# Shaping an antibody Fv against a GntR-type domain

An arginine at the end of a helix, beside an aspartate and just before a glycine turn, marks this site. The target is an HTH gntR-type domain-containing protein from Dactylosporangium siamense, possibly one domain of it. All structures and outcomes here are computed, and none has been confirmed by experiment.

Target sequence: MSLHIYLAGMVDPDGPIPVYVQIADIIQQRIEAGELQPNRPIPSELALQQEFGVARGTARRAVELLRDRGLVFTVPQRGTFVVDGPPRHQ

Starting Fv: VH: QVQLQESGPGLVKPSQTLSLSCTVSGGSITTSGRQWSWIRQYPGKGLEWIGYIIYDGYTRYNPSLKSRITISQHTSENQFSLKLNSVTVADTAVYYCARAKLGYGGTSYLDIWGQGTMVTVSS VL: QSVLTQPPSASGSPGQSVTISCTGTSSNIGRYNSVSWYQHHPGKAPKLIISEVSKRPSGVPDRFSGSKSGNTASLTVSGLQAEDEAEYYCSSTLRYNRVVFGGGTKLTVL

Predicted complex (target, then binder):
Amino acid sequence: MSLHIYLAGMVDPDGPIPVYVQIADIIQQRIEAGELQPNRPIPSELALQQEFGVARGTARRAVELLRDRGLVFTVPQRGTFVVDGPPRHQ
Amino acid sequence: QVQLQESGPGLVKPSQTLSLSCTVSGGSITTSGRQWSWIRQYPGKGLEWIGYIIYDGYTRYNPSLKSRITISQHTSENQFSLKLNSVTVADTAVYYCARAKLGYGGTSYLDIWGQGTMVTVSS
Amino acid sequence: QSVLTQPPSASGSPGQSVTISCTGTSSNIGRYNSVSWYQHHPGKAPKLIISEVSKRPSGVPDRFSGSKSGNTASLTVSGLQAEDEAEYYCSSTLRYNRVVFGGGTKLTVL
């Protein structure tokens, strides 16, 4: 696991790591810390856009990455939810 | 049509590192929605999931093997690899690479498998 | 040690139906619709025949069906054919997107 320490949900648009990866890492940290609970929603793509100041495509790609990591799943027209059982911290 | 093929030495001495490669053809390992997995089958026994890697380099490993496993991707060769350190005779098995897809609730299912490669750990 | 329990063997005559069980716990099979079934002929690549309890991938005959009740999943093979003689493995997804397998069932067609 790459160790990236982000201040209060901030992203670095000028660094070597793509912004959508940084967002996914931040959301993963919230899942692992127990801030986002199993079978509960993560922020919507719109909420992610607003929180991080990013384009819709960037927020969407961050959610796609979280799904590919097996951390979340999407229920059409209801939202994206934390997969049951991730650790609250490492 | 996507196909997977394992390669590597069939004989490894105890305490050495087992190294295997999986070549993917007919598709790209950088495709989203896929988990590129390793599984093994003990002689005359069942299957054990080892772990996977996805296109961004994120890995997940079987906790029982985690301290000895490294799964890596080699995007230019469209390959992913398994290293298993400090092997013993208990690591003798047929090793498979496989592609996993995700279903509802984050479930994983292995929809395409390689033919497998036998690895024997013996002096 | 297998998390999921399967009978070590099963058998049937051509044309009959056989059901293979896969028993887990309320923490895996009982909790998620995550059961998959794999057919493995020795010397060949394992083949996915059922995913998500009951879904058949394209190309798998509809005589293969899956179900679950409580903590037990079932694979039913109807209209048995000689080619169905193989090892059958169930699997389930655990927490943190990990996969576990049953011990396997050797199906013999008599």

Binder residues carry VH or VL, and all others belong to the target. Numbering runs sequentially along each chain. Each round modifies the best design so far.

## Round 1

Q: VH Q35 in CDR-H1 hydrogen-bonds to the D68 backbone. In CDR-H3, VH Y104 packs on F73 and V75, while VH G105 grazes F73 and V83. VL V99 has no steady contact. What follows from VH Q35->R + VH Y104->D + VH G105->Y + VL V99->T?

A: The modelled interface improves, and all four substitutions stay. VH R35 bonds to the backbones of R67 and D68, plausibly suiting the exposed carbonyls at the helix end. VH Y105 packs on V75 and P76. VH D104 and VL T99 make no steady contact, VL Y32 leaves D84, and VH Y55 leaves D68. No single substitution can claim the gain.

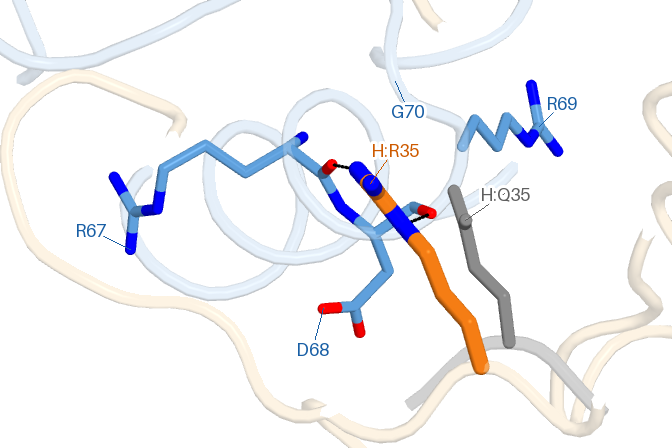
VH Q35->R near R67, D68, R69 and G70, with the old side chain gray, the new orange and target residues blue. The close-ups each come from a single predicted structure, whose polar contacts are dashed; the discussion ignores those that don't recur across predictions.

## Round 2

Q: VH Y52 in CDR-H2 hydrogen-bonds to the R69 backbone. What does VH Y52->S do?

A: Predicted affinity holds steady, and the tyrosine stays. Serine makes no steady contact, so this bond appears dispensable.

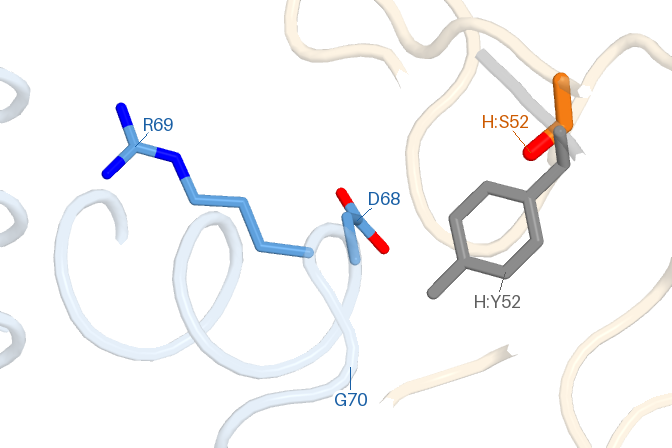
VH Y52->S beside D68, R69 and G70.

## Round 3

Q: VH Y55 and VH D56 in CDR-H2 pack on L65, and the aspartate forms a salt bridge with R69. How does VH Y55->A + VH D56->A fare?

A: The modelled interface deteriorates sharply, leaving no reliable pose. Lost packing, lost charge pairing or both could be responsible.

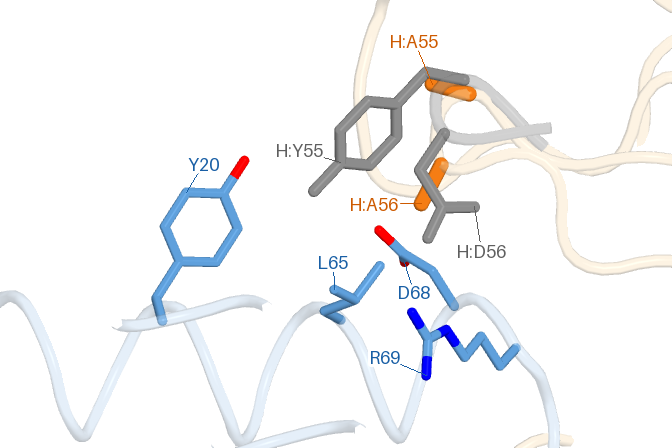
VH Y55->A + VH D56->A, overlaid on the earlier pose, with Y20, L65, D68 and R69.

## Round 4

Q: VH Y58 packs on R69 and VH Y105 on V75 and P76. VH L102 brushes R67 and D68, and VH G106 brushes F73. What about VH Y58->F + VH L102->F + VH Y105->R + VH G106->D?

A: Predicted affinity falls. VH F58 still packs on R69, VH F102 meets D68 and VH D106 meets F73, but VH R105 only skims F73, T74 and V75. Weaker packing on that nonpolar patch may contribute.

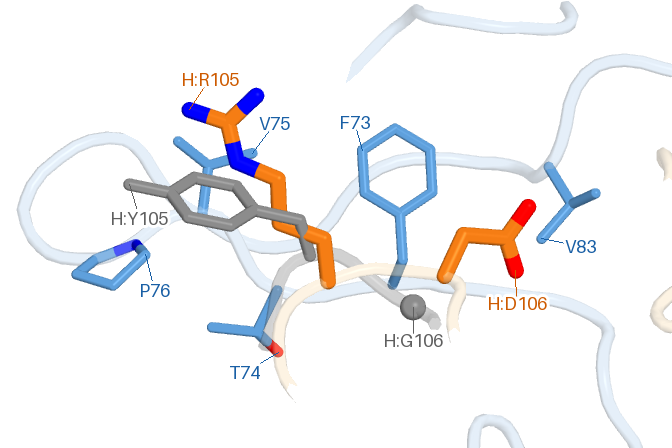
VH Y105->R + VH G106->D near F73, T74, V75, P76 and V83.

## Round 5

Q: VH Y58 in CDR-H2 lies against R69. Does VH Y58->W change anything?

A: The modelled interface is about as good as before, so tyrosine remains. Tryptophan also packs on R69, and VH D104 reaches P76. Either ring presumably offers the arginine a suitable flat face.

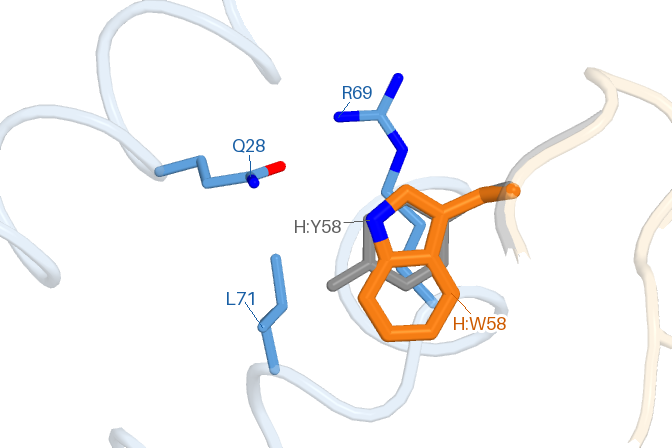
VH Y58->W with Q28, R69 and L71.

## Round 6

Q: VH Y52 and VH R60 bond to the R69 backbone, while VH D56 pairs with its charge and touches L65. What comes of VH Y52->D + VH D56->L + VH R60->H?

A: Predicted affinity falls steeply, and the complex cannot be placed confidently. Leucine cannot form the salt bridge, a possible cause, though its companions may share the blame.

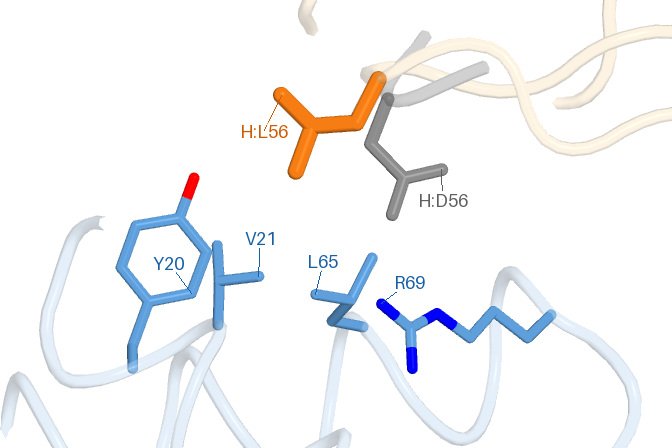
VH D56->L near Y20, V21, L65 and R69.

## Round 7

Q: VH L102 in CDR-H3 lightly touches R67 and D68. What happens with VH L102->V?

A: The modelled interface improves, and valine is carried forward. Its own contacts remain faint, but VH D104 now packs on P76. The shorter, branched side chain may help the loop settle.

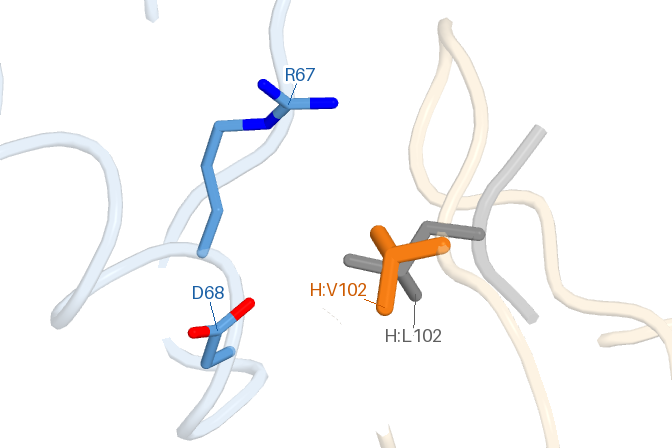
VH L102->V beside R67 and D68.

## Round 8

Q: VL N97 in CDR-L3 packs on G70 and bonds to its backbone. VL N28 and VL Y32 in CDR-L1 have no steady contact. Where does VL N28->D + VL Y32->P + VL N97->M lead?

A: Predicted affinity rises, and all three are kept. VL M97 gives up the bond but packs on G70 and V83, while VL Y96 leaves P87. Methionine plausibly suits this nonpolar surface, although the CDR-L1 substitutions, still out of contact, could act indirectly.

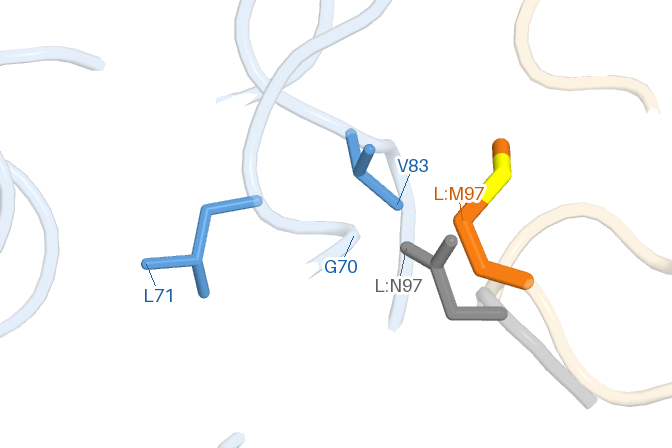
VL N97->M with G70, L71 and V83.

## Round 9

Q: VH D56 and VH Y58 engage R69, VH R60 bonds to the R69 and G70 backbones, and VL Y96 covers D84, G85 and P86. How does VH D56->R + VH Y58->N + VH R60->Y + VL Y96->V turn out?

A: The modelled interface deteriorates badly, with no dependable pose. Repulsion between VH R56 and R69 is plausible, but two contacting rings also disappear.

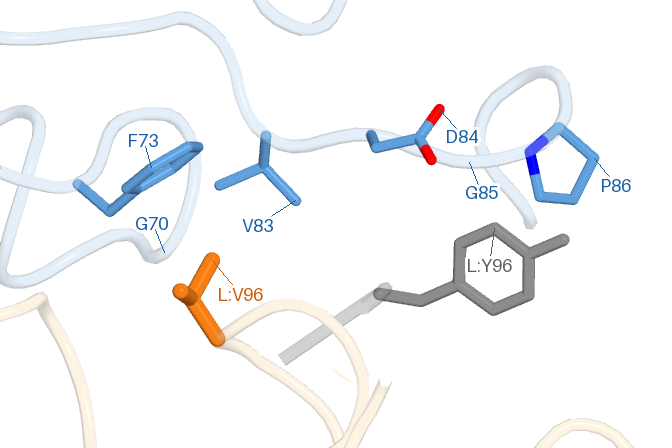
VL Y96->V, overlaid on the earlier pose, with G70, F73, V83, D84, G85 and P86.

## Round 10

Q: VH I54 packs on D68 and R69, VH D56 engages L65 and R69, and VH V102 grazes R67 and D68. What results from VH I54->D + VH D56->P + VH V102->A?

A: Predicted affinity falls far, and no convincing pose emerges. An aspartate near D68 may be repelled, while proline removes the salt bridge and could distort CDR-H2.

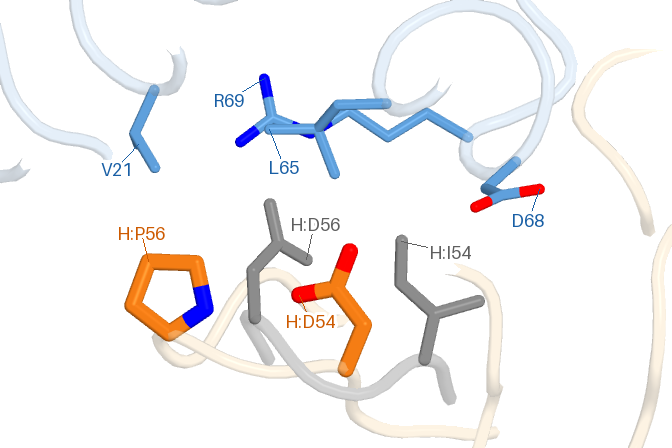
VH I54->D + VH D56->P near V21, L65, D68 and R69.

## Round 11

Q: VH Y58 rests on R69, and VL Y96 in CDR-L3 on D84, G85 and P86. What is the effect of VH Y58->E + VL Y96->V?

A: The modelled interface deteriorates greatly. VH E58 still packs on R69 and gains a salt bridge with R88, but VL V96 reaches only P86. The new charge pair apparently cannot make up for losing one or both rings.

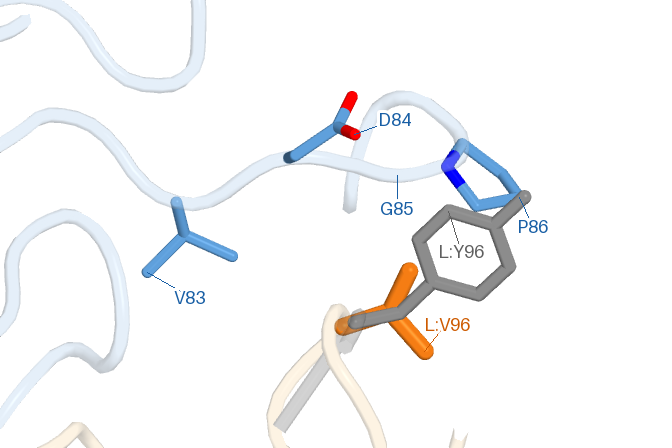
VL Y96->V beside V83, D84, G85 and P86.

## Round 12

Q: VH Y105 packs on V75 and P76, and by now shares a backbone-to-backbone hydrogen bond with T74. What does VH Y105->L bring?

A: A large fall in predicted affinity. Leucine keeps the bond and the V75 contact but misses P76. Aromatic rings stack well on proline, which likely explains the tyrosine's advantage.

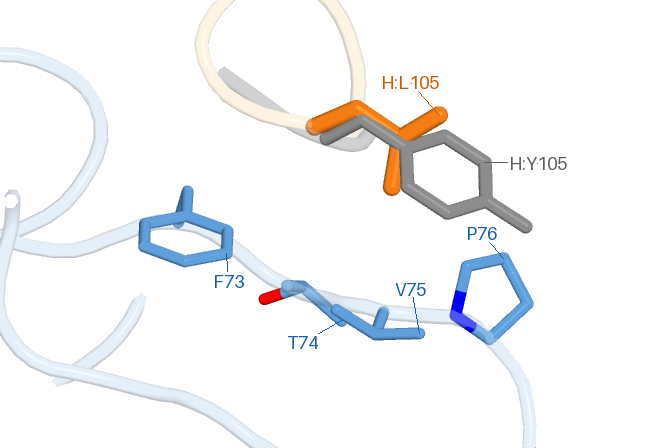
VH Y105->L with F73, T74, V75 and P76.

## Round 13

Q: VH R60 in CDR-H2 bonds to the R69 and G70 backbones. How does the design respond to VH R60->G?

A: Predicted affinity is essentially unchanged, and arginine stays. Glycine makes no steady contact, while VL Y96 regains P87. The arginine's bonds seem to add little overall.

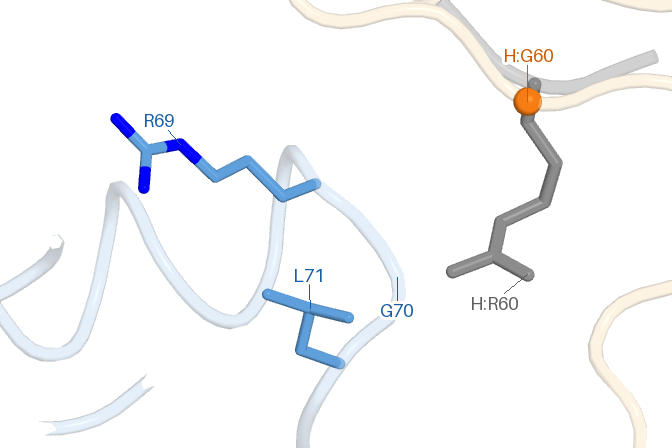
VH R60->G near R69, G70 and L71.

## Round 14

Q: VH G33 in CDR-H1 bonds to D68 through its backbone, VH I54 packs on D68 and R69, and VH Y105 lies along T74, V75 and P76. What follows from VH G33->R + VH I54->P + VH Y105->F?

A: The modelled interface deteriorates severely. VH R33 keeps the bond and adds a salt bridge with E64, and VH F105 preserves the tyrosine's contacts. VH P54 loses R69, making it a suspect, though an unproven one.

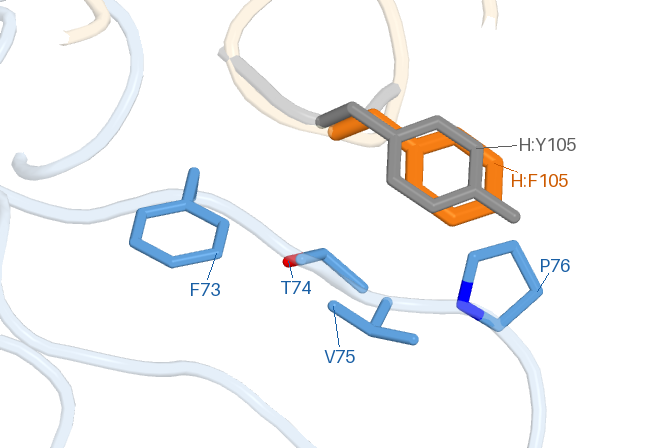
VH Y105->F with F73, T74, V75 and P76.

## Round 15

Q: Neither VH L110 in CDR-H3 nor VL L94 in CDR-L3 steadily touches the target. What happens with VH L110->F + VL L94->T?

A: Predicted affinity rises, and both are adopted. Neither new residue contacts the target, but VL M97 shifts from G70 to F73. The contacts do not clearly explain the gain, which may reflect repositioned loops.

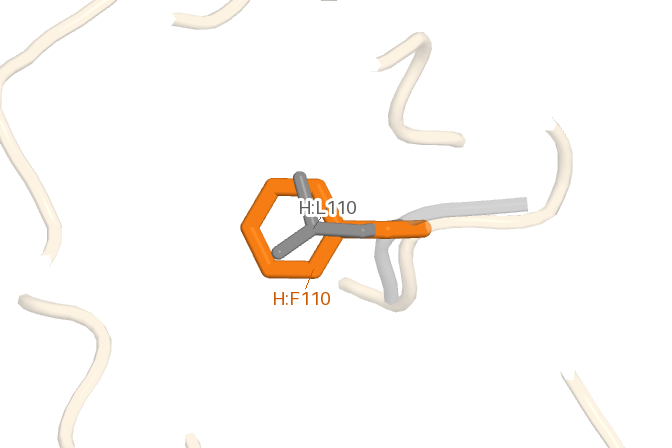
VH L110->F, with no target residue close enough to draw.

## Round 16

Q: VH I54 packs on D68 and R69, VH D104 on P76, and VL M97 on F73 and V83, while VH F110 has no steady contact. How does VH I54->T + VH D104->G + VH F110->L + VL M97->D fare?

A: The modelled interface deteriorates heavily. VH T54 only grazes the helix, and VL D97 retreats to G70. VH G104 gains a backbone bond to R67, and VH Y55 trades a bond to Y20 for one to D68. VH G33 loses D68, and VH D56 loses L65. Reduced nonpolar packing is a likely contributor.

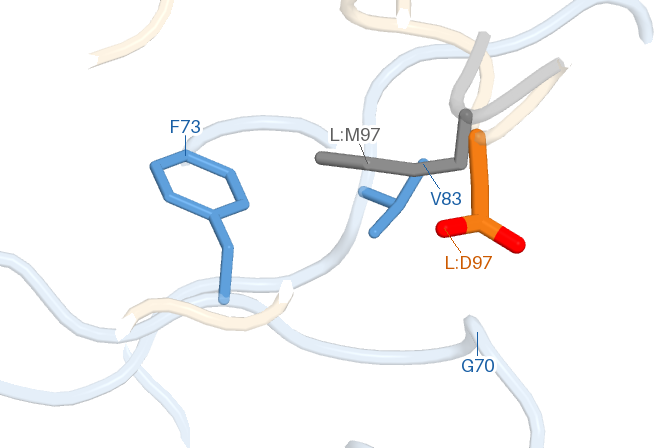
VL M97->D near G70, F73 and V83.

## Round 17

Q: VH R35 bonds to the R67 and D68 backbones, and VL R95 in CDR-L3 packs on D84 and pairs with its charge. What comes of VH R35->N + VL R95->K?

A: Predicted affinity falls. VH N35 has no steady contact, and VL K95 keeps the salt bridge without the packing. VH Y52 gains a bond to the D68 backbone, and VH Y55 loses Y20. Either arginine's reach may matter.

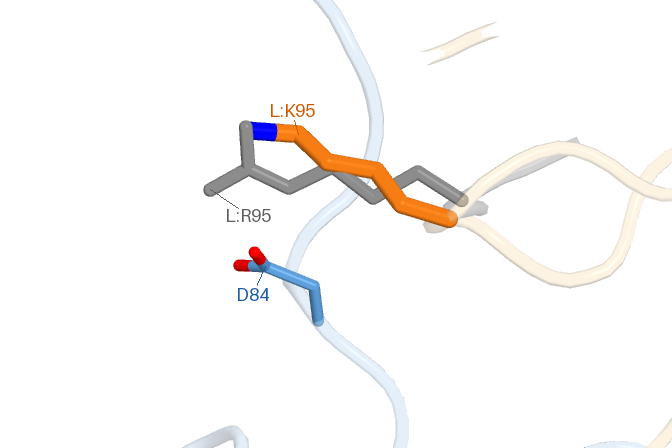
VL R95->K beside D84.

## Round 18

Q: VH G33 bonds to D68 through its backbone. What does VH G33->Q do?

A: The modelled interface stays level, and glycine remains. The bond survives, presumably because it needs no particular side chain, and VH Y52 picks up the D68 backbone.

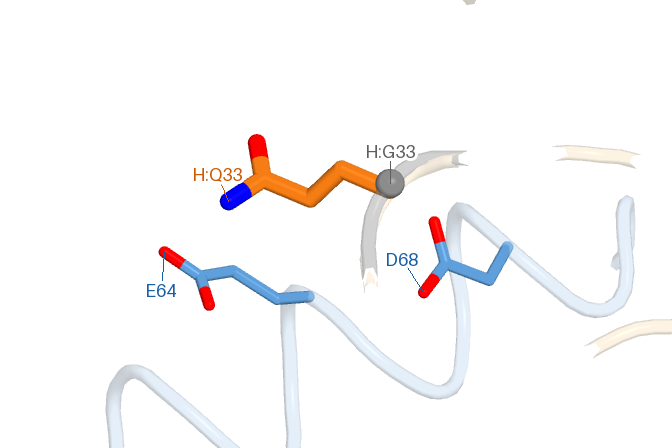
VH G33->Q with E64 and D68.

## The resulting design

The best design overall comes from round 15 and also carries the substitutions of rounds 1, 7 and 8. Its interface is confidently modelled, and its predicted affinity is far above the start.

Final Fv: VH: QVQLQESGPGLVKPSQTLSLSCTVSGGSITTSGRRWSWIRQYPGKGLEWIGYIIYDGYTRYNPSLKSRITISQHTSENQFSLKLNSVTVADTAVYYCARAKVGDYGTSYFDIWGQGTMVTVSS VL: QSVLTQPPSASGSPGQSVTISCTGTSSDIGRPNSVSWYQHHPGKAPKLIISEVSKRPSGVPDRFSGSKSGNTASLTVSGLQAEDEAEYYCSSTTRYMRTVFGGGTKLTVL

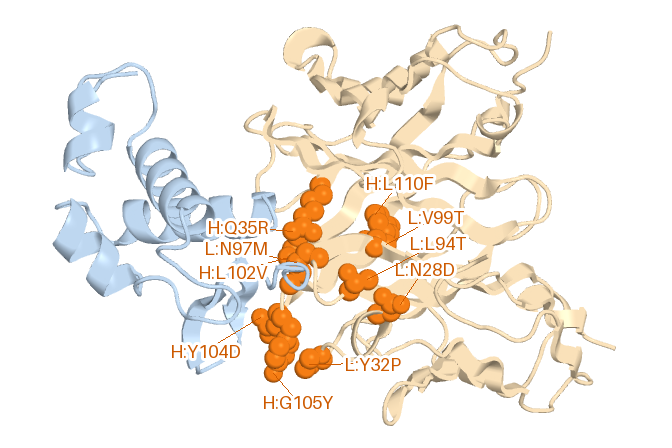
The final complex, target pale blue and binder pale orange, with side chains that differ from the start as orange spheres.

## What this target wants

At the helix end, the predictions favor an arginine at VH 35 for the R67 and D68 backbones, and nonpolar packing from VH I54. They also favor VH Y55 on L65, VH D56 paired with R69, and an aromatic ring at VH 58. Every variant replacing VH D56 loses its pose, although none replaces it alone.

Along the strand and the loops that follow, they favor tyrosine at VH 105 over V75 and P76, methionine at VL 97 on F73 and V83, VL R95 against D84, and VL Y96 across D84 to P86. Of these, only VH 105 is tested alone. Valine is preferred to leucine at VH 102, while VH 33, VH 52 and VH 60 each tolerate the single substitution tried.

The predictions argue against removing the acid facing R69, putting charges on the nonpolar patches, or giving up close packing for a new salt bridge.